Interviewer: Which surface of the GemA protein from Oceanospirillales does this 65-residue minibinder cover?

The target sequence is MTDTNKLKAQIHIAKQQLGMDDETYRAVLKSATGKTSSAQMGVVDLHKALQAFKDKGFKSRPPRKKTDQKKPAGPYGLLQKIKDQWRVMGEQKILRDSSDAALRSYVSRQTNGRFEAPEFLDNRNMIMVLESLKQWQLRELRERKWEDV

The starting binder is SNPRLARYESIFREAADSYDTPRDLEEYIRYLKEGLRGRGYSERELEEIARRLRELFREAMRRRQ

Here is the predicted structure of the unmutated complex.
């Protein structure tokens, strides 16, 4: 069915747009459909999977550009931005533990236990967590610069 | 050449493994390129993606013998 080819393409665009690594992508598929690969999915499963990505901020149609802007604000992969921010803060030695488990604990604390991992955050809470990490990083870098001068 | 495209290798393999005919693969590629073109991918990048998918599809077809 041609519908499945379109749906599979949309699911893969969603993975790319949201910046998911392969583990996260497979977890979302399994949570939504019970399957870890779109290759074996029928139309019903593909719709369930696509809806799960839409719930995480994927938009099937990109916004119309007004100028020659590329990648407007939004679903460039807030999850990937969170993971990149965490990794950079670990490289900066702001974090003693930059593991995925430590990130999960941070997300749980920041959301009062509502979300156990960053891949389960909705769009609003992804923005909140990312901003919280950036503010923490900024405070630490300001204190270091002050001490080093 | 584009090290960022390497991150998508697994979904390219997943897509290439999904199809028994080049016709279905090319339909998937058309939809993929249409969606990515609206998100700021250049025609060169889209052709790199298409080339990699076709390569993986040929590899998958050889393994099915």

Designer: Its first two helices cover a mostly helical patch: the target's stretch from Asn5 to Gln17, Asp22, Tyr25 and Arg26, and loops around Ser38 and Pro62. Every structure and outcome here is computed, not measured. Each trial is compared with the parent sequence, the best design so far, and only improvements carry forward.

Interviewer: Are Glu27Arg and Leu36Tyr together tolerated without loss of affinity?

Designer: No, predicted affinity falls sharply. Glu27 hydrogen-bonds to target Asn5 and Leu36 rests on target Ile13, but the variant cannot be placed reliably, and neither substitution can be singled out.

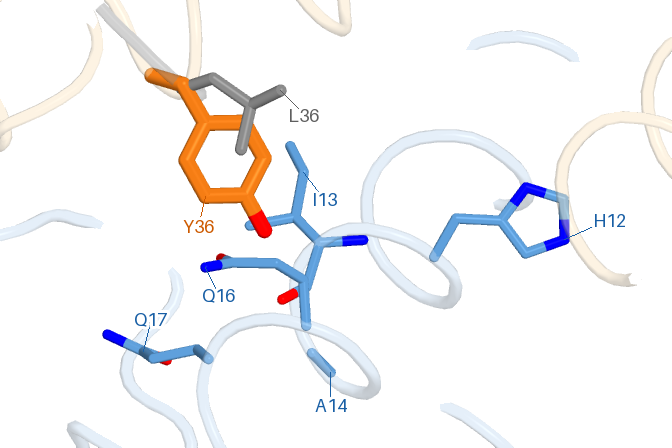
Leu36Tyr overlaid on the parent pose near target Ile13 and Gln16, with the old side chain gray, the new orange and target residues blue. Here and below, any dashes link polar atoms that lie close in one sampled model; only those that persist from model to model count as bonds in the text.

Interviewer: What would you expect Ser18Tyr with Tyr41Phe to do to binding?

Designer: Probably weaken it greatly, with no dependable pose. Tyrosine may crowd target Ala39, which Ser18 touches, while phenylalanine lacks the hydroxyl for Tyr41's hydrogen bond to target Gln16.

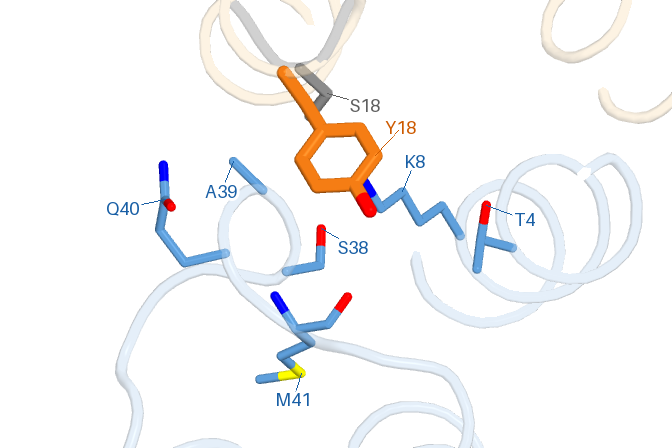
Ser18Tyr overlaid on the parent pose near target Lys8 and Ala39.

Interviewer: Is Arg39Gly with Gly40Glu better, worse or a tie?

Designer: A predicted tie. Position 39 loses its contacts with target Ile13, Gln17, Lys59 and Pro62, and Glu40 only grazes target Gln16. The binder shifts, taking its Leu32 off target Ile13 but bringing its Leu36 against target Gln16, which may compensate.

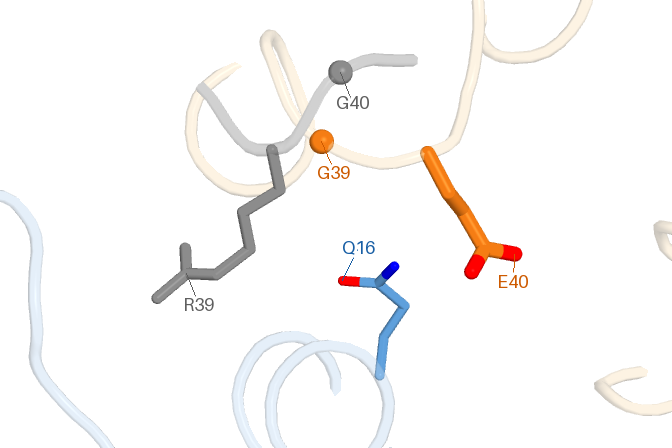
Arg39Gly and Gly40Glu near target Gln16, with the old binder overlaid on the new pose.

Interviewer: Is Glu45Phe tolerated?

Designer: Yes, and predicted affinity even improves, so it joins the parent sequence. Neither side chain, in the binder's third helix, keeps contact with the target. The pose shifts and binder Tyr31 reaches target Thr2, but the contacts don't clearly explain the gain.

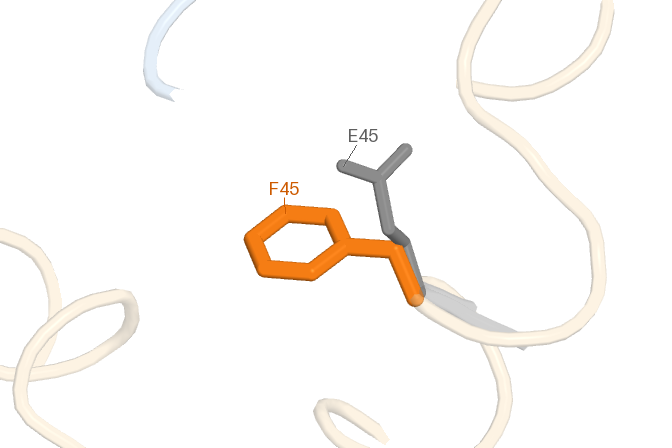
Glu45Phe, with the old binder overlaid on the new pose.

Interviewer: What should Glu14Asp do to binding?

Designer: Probably weaken it. From the first helix, Glu14 hydrogen-bonds to target His12, Tyr25 and Ser38 and forms a salt bridge with target Arg26. Aspartate keeps the bridge and bonds to target Ser37, but seems too short for the original network.

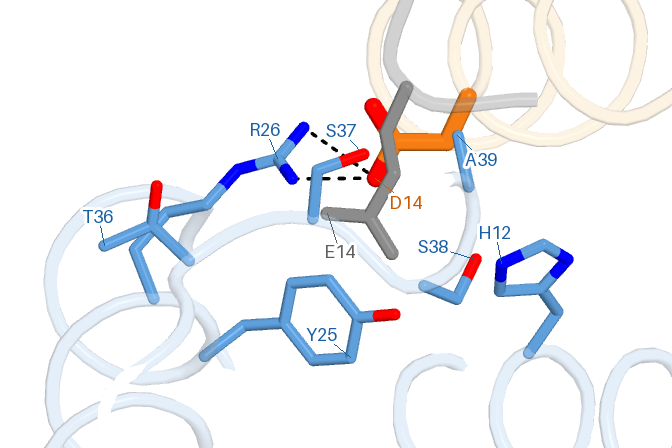
Glu14Asp among target His12, Tyr25, Arg26 and Ser37.

Interviewer: How would you tag Ile11Lys with Glu14Lys?

Designer: Far worse in the prediction, with no reliable placement. Ile11 nestles among target His12, Lys15 and Tyr25, beside Glu14's network. The lysines would plausibly be repelled by target Lys15 and Arg26.

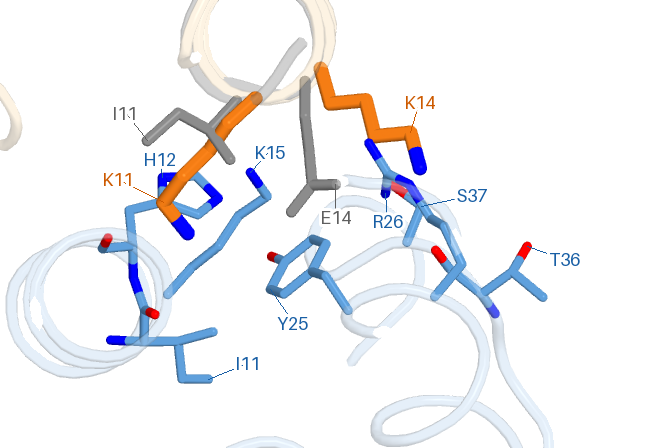
Ile11Lys and Glu14Lys overlaid on the parent pose near target His12, Lys15 and Arg26.

Interviewer: Does affinity hold with Ile11Trp?

Designer: No, a large loss is predicted. Tryptophan hydrogen-bonds to target His12 and touches target Gln16, but gives up target Lys15 and Tyr25. Its ring probably cannot fit where isoleucine sits, and new contacts elsewhere don't compensate.

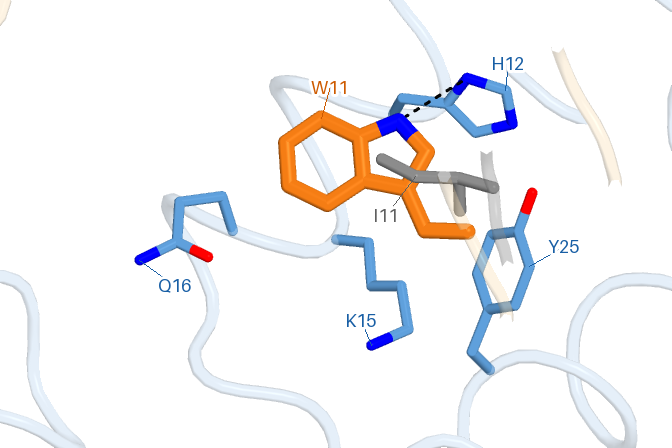
Ile11Trp beside target His12, Lys15, Gln16 and Tyr25.

Interviewer: What do you expect from Leu32Gly?

Designer: Probably much weaker binding. Leu32 lies against target Ile13, whereas glycine only brushes target Ala9 and Ile13, and the pose moves. Glycine may both leave a cavity and loosen the binder's second helix.

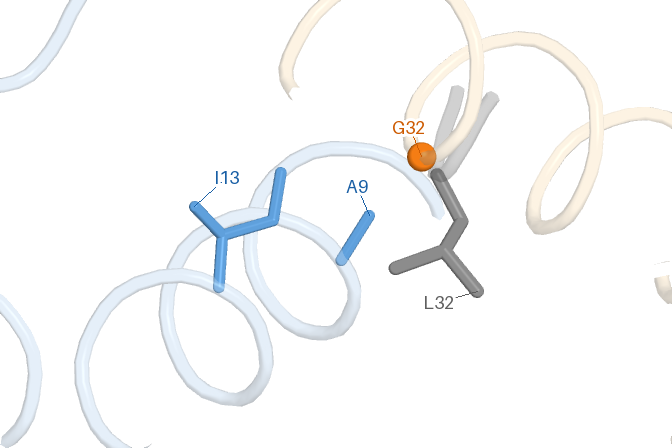
Leu32Gly opposite target Ala9 and Ile13.

Interviewer: Better, worse or tie for Ile11Ala with Glu14Asp?

Designer: Much worse, as modelled, with no trustworthy pose. Glu14Asp alone costs less, suggesting that alanine adds damage by underfilling the space among target His12, Lys15 and Tyr25.

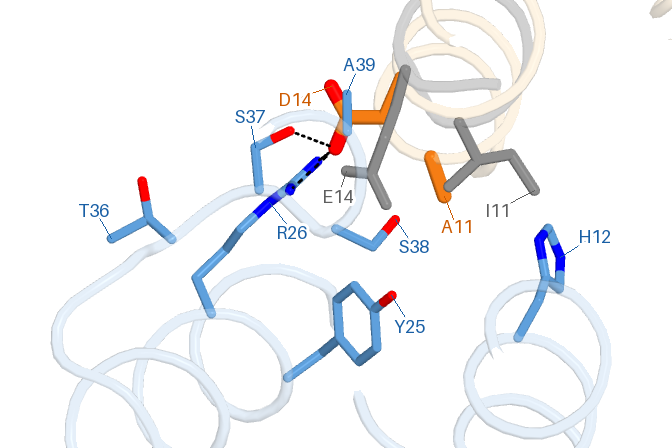
Ile11Ala and Glu14Asp with target His12, Tyr25 and Arg26.

Interviewer: Are Glu14His and Arg39Ala tolerated?

Designer: No, computed affinity drops steeply, and the placement is uncertain. Histidine cannot reproduce Glu14's salt bridge to target Arg26, and alanine lacks Arg39's reach to target Ile13 and Phe58. The earlier tie without Arg39 makes Glu14His the likelier cause, though it isn't isolated.

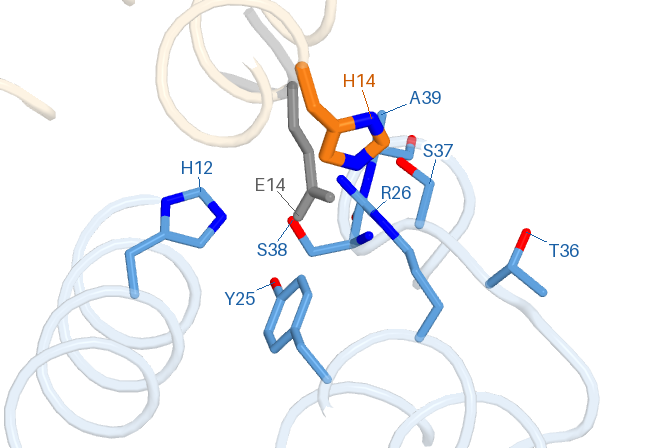
Glu14His overlaid on the parent pose near target His12, Tyr25 and Arg26.

Interviewer: What would Tyr31Gln with Arg39Val do?

Designer: Probably weaken binding greatly. Tyr31 covers target Thr2, Asn5 and Lys6, while glutamine merely skims the surface and Val39 holds no contact. The binder shifts, and its Tyr19 loses a hydrogen bond to target Asn5. Either substitution could be responsible.

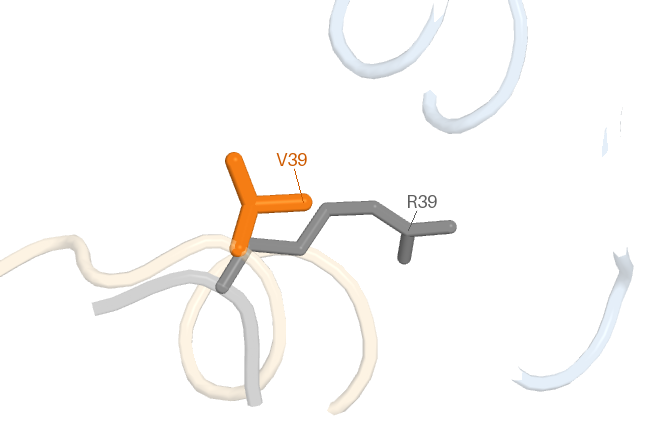
Arg39Val, with the old binder overlaid on the new pose.

Interviewer: Which tag fits Leu32Tyr with Phe45Tyr?

Designer: Better, by prediction, so both enter the parent sequence. Tyr32 keeps target Ile13, adds target Ala9 and His12, and hydrogen-bonds to target Gln16, which loses its bond to binder Tyr41. Tyr45 now meets target Arg114. Broader coverage may help, but the credit cannot be divided.

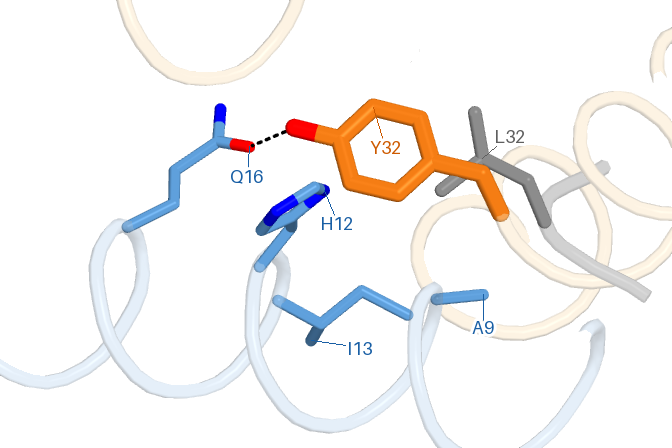
Leu32Tyr with target Ala9, His12, Ile13 and Gln16.

Interviewer: Is Arg7Glu tolerated?

Designer: Yes, with predicted affinity about unchanged, so it isn't kept. Arg7, in the first helix, sits near the like-charged target Arg124, while glutamate forms a salt bridge with target Arg114. The contacts don't explain why that brings no gain.

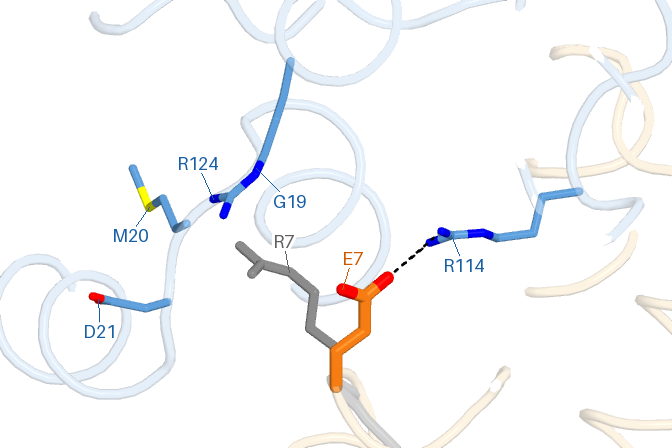
Arg7Glu near target Arg114 and Arg124.

Interviewer: How should Ser10His with Tyr28Gln affect binding?

Designer: It probably weakens severely, and no convincing pose emerges. Ser10 hydrogen-bonds to target Asp22, while Tyr28 lies across target Lys8, Ala9 and His12 and bonds to that histidine. Disturbing either site could account for it.

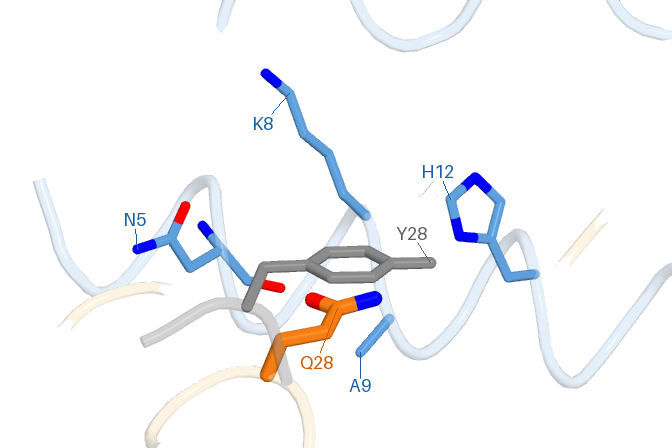
Tyr28Gln near target Lys8, Ala9 and His12.

Interviewer: How do you tag Tyr28Gly with Arg39Met?

Designer: Far worse, as computed. Gly28 only grazes target Ala9, and Met39 touches target Gln17 and Phe120 but loses the bond to target Lys59's backbone. In the shifted pose, binder Glu14 leaves target His12, so the missing ring may have supported that network.

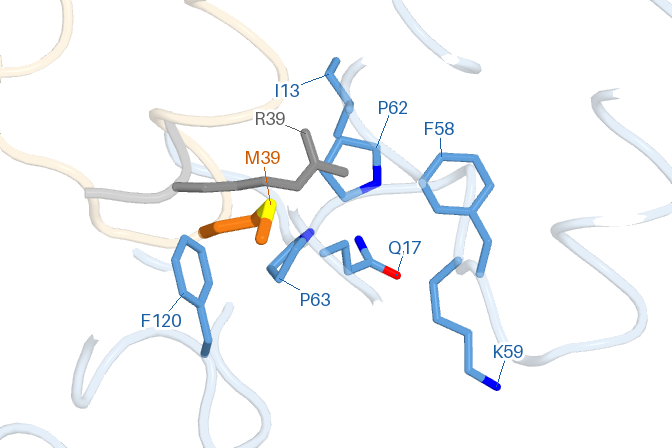
Arg39Met near target Gln17, Lys59 and Phe120.

Interviewer: Does the binder tolerate Tyr32Pro with Ser42Lys?

Designer: No, modelled affinity plunges, leaving no credible pose. Proline removes the ring lying on target His12 and Ile13 and probably distorts the helix. Lysine may also upset the loop where Ser42 bonds to target Gly113's backbone.

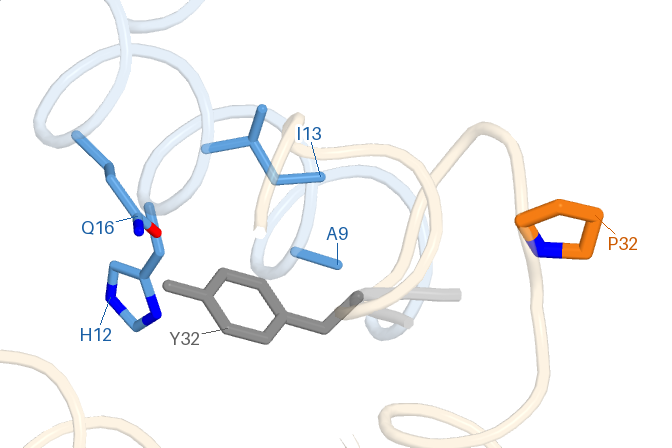
Tyr32Pro overlaid on the parent pose near target His12, Ile13 and Gln16.

Interviewer: What would you expect of Tyr32Ile with Leu36Phe?

Designer: Probably weaker binding. Ile32 keeps target Ala9 and Ile13 but loses target His12 and Gln16, while Phe36 touches the same residues as leucine. That points toward the lost tyrosine, without clearing Phe36.

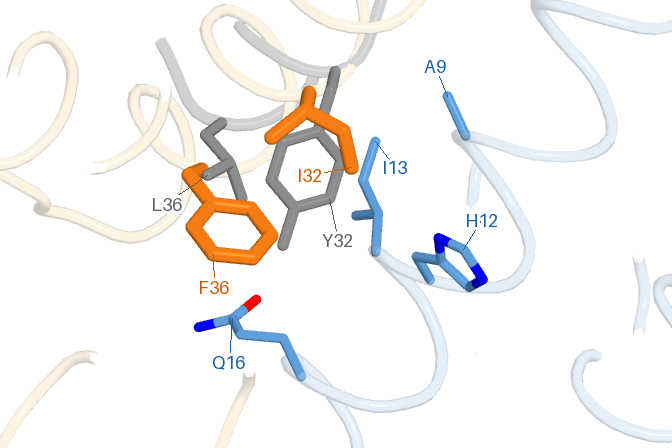
Tyr32Ile and Leu36Phe with target Ala9, His12, Ile13 and Gln16.

Interviewer: Is Tyr19Phe with Gly38Glu better, worse or a tie?

Designer: Better in the prediction, and both join the parent sequence. Phe19, in a loop, gives up the hydrogen bond to target Asn5 but lies against it and target Lys8, while binder Asp24 now bonds to that asparagine. Glu38 rests on target Pro62, which glycine hardly reaches, and may steady the second helix. Either could drive the gain.

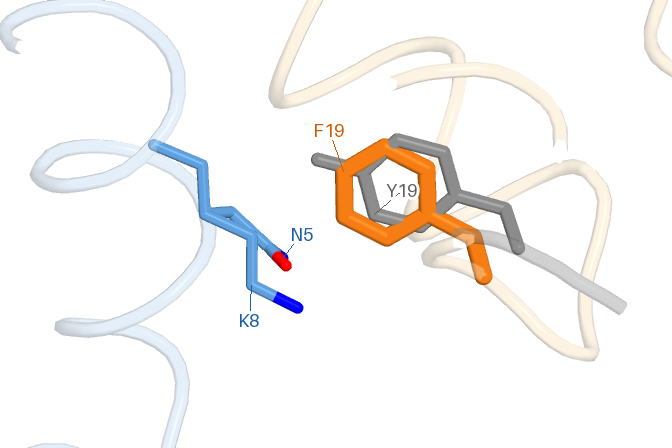
Tyr19Phe beside target Asn5 and Lys8.

Interviewer: Are Ile11Gln and Tyr31Asp tolerated?

Designer: No, predicted affinity is far lower, with no reliable pose. Glutamine puts a polar group in Ile11's niche beside target Tyr25, and aspartate removes the ring touching target Lys6. Both plausibly cost nonpolar contact.

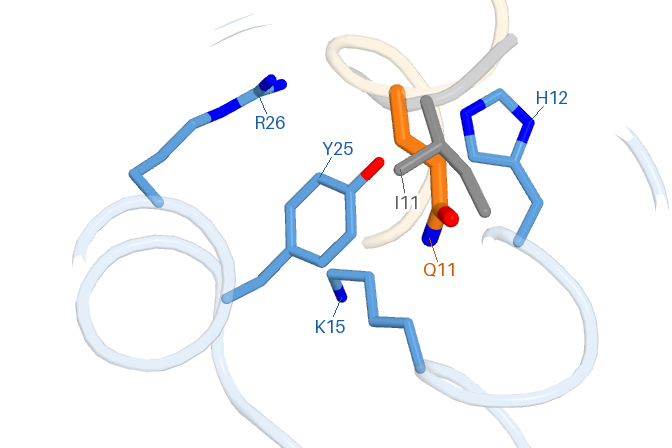
Ile11Gln overlaid on the parent pose near target His12, Lys15 and Tyr25.

Interviewer: Which design is best overall?

Designer: The one carrying Tyr19Phe, Leu32Tyr, Gly38Glu and Glu45Tyr. It is predicted to be far better than the start, with a confidently modelled interface.

Its sequence is SNPRLARYESIFREAADSFDTPRDLEEYIRYYKEGLRERGYSERYLEEIARRLRELFREAMRRRQ

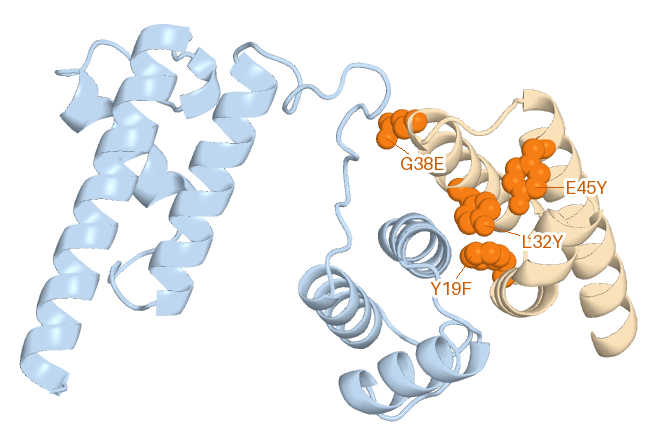
The final complex, with the target pale blue, the binder pale orange and side chains that differ from the start as orange spheres.

Interviewer: What does this target want from a binder?

Designer: On the binder's first helix, the predictions favor a medium-sized nonpolar side chain at 11, isoleucine here, and glutamate at 14, which has both the charge for target Arg26 and the reach for target His12, Tyr25 and Ser38. On the second, they favor a substantial side chain at 32, with tyrosine spanning target His12, Ile13 and Gln16 in the best design. Support for that tyrosine, and for binder Phe19, Tyr28, Tyr31 and Glu38, comes only from paired substitutions. An aromatic residue at 45 is favored for unclear reasons, while binder positions 7 and 39 can change in some settings.

They disfavor shortening Glu14 or removing its negative charge, putting bulky, tiny or polar residues at 11, stripping the rings from 28 and 31, and placing glycine or proline at 32.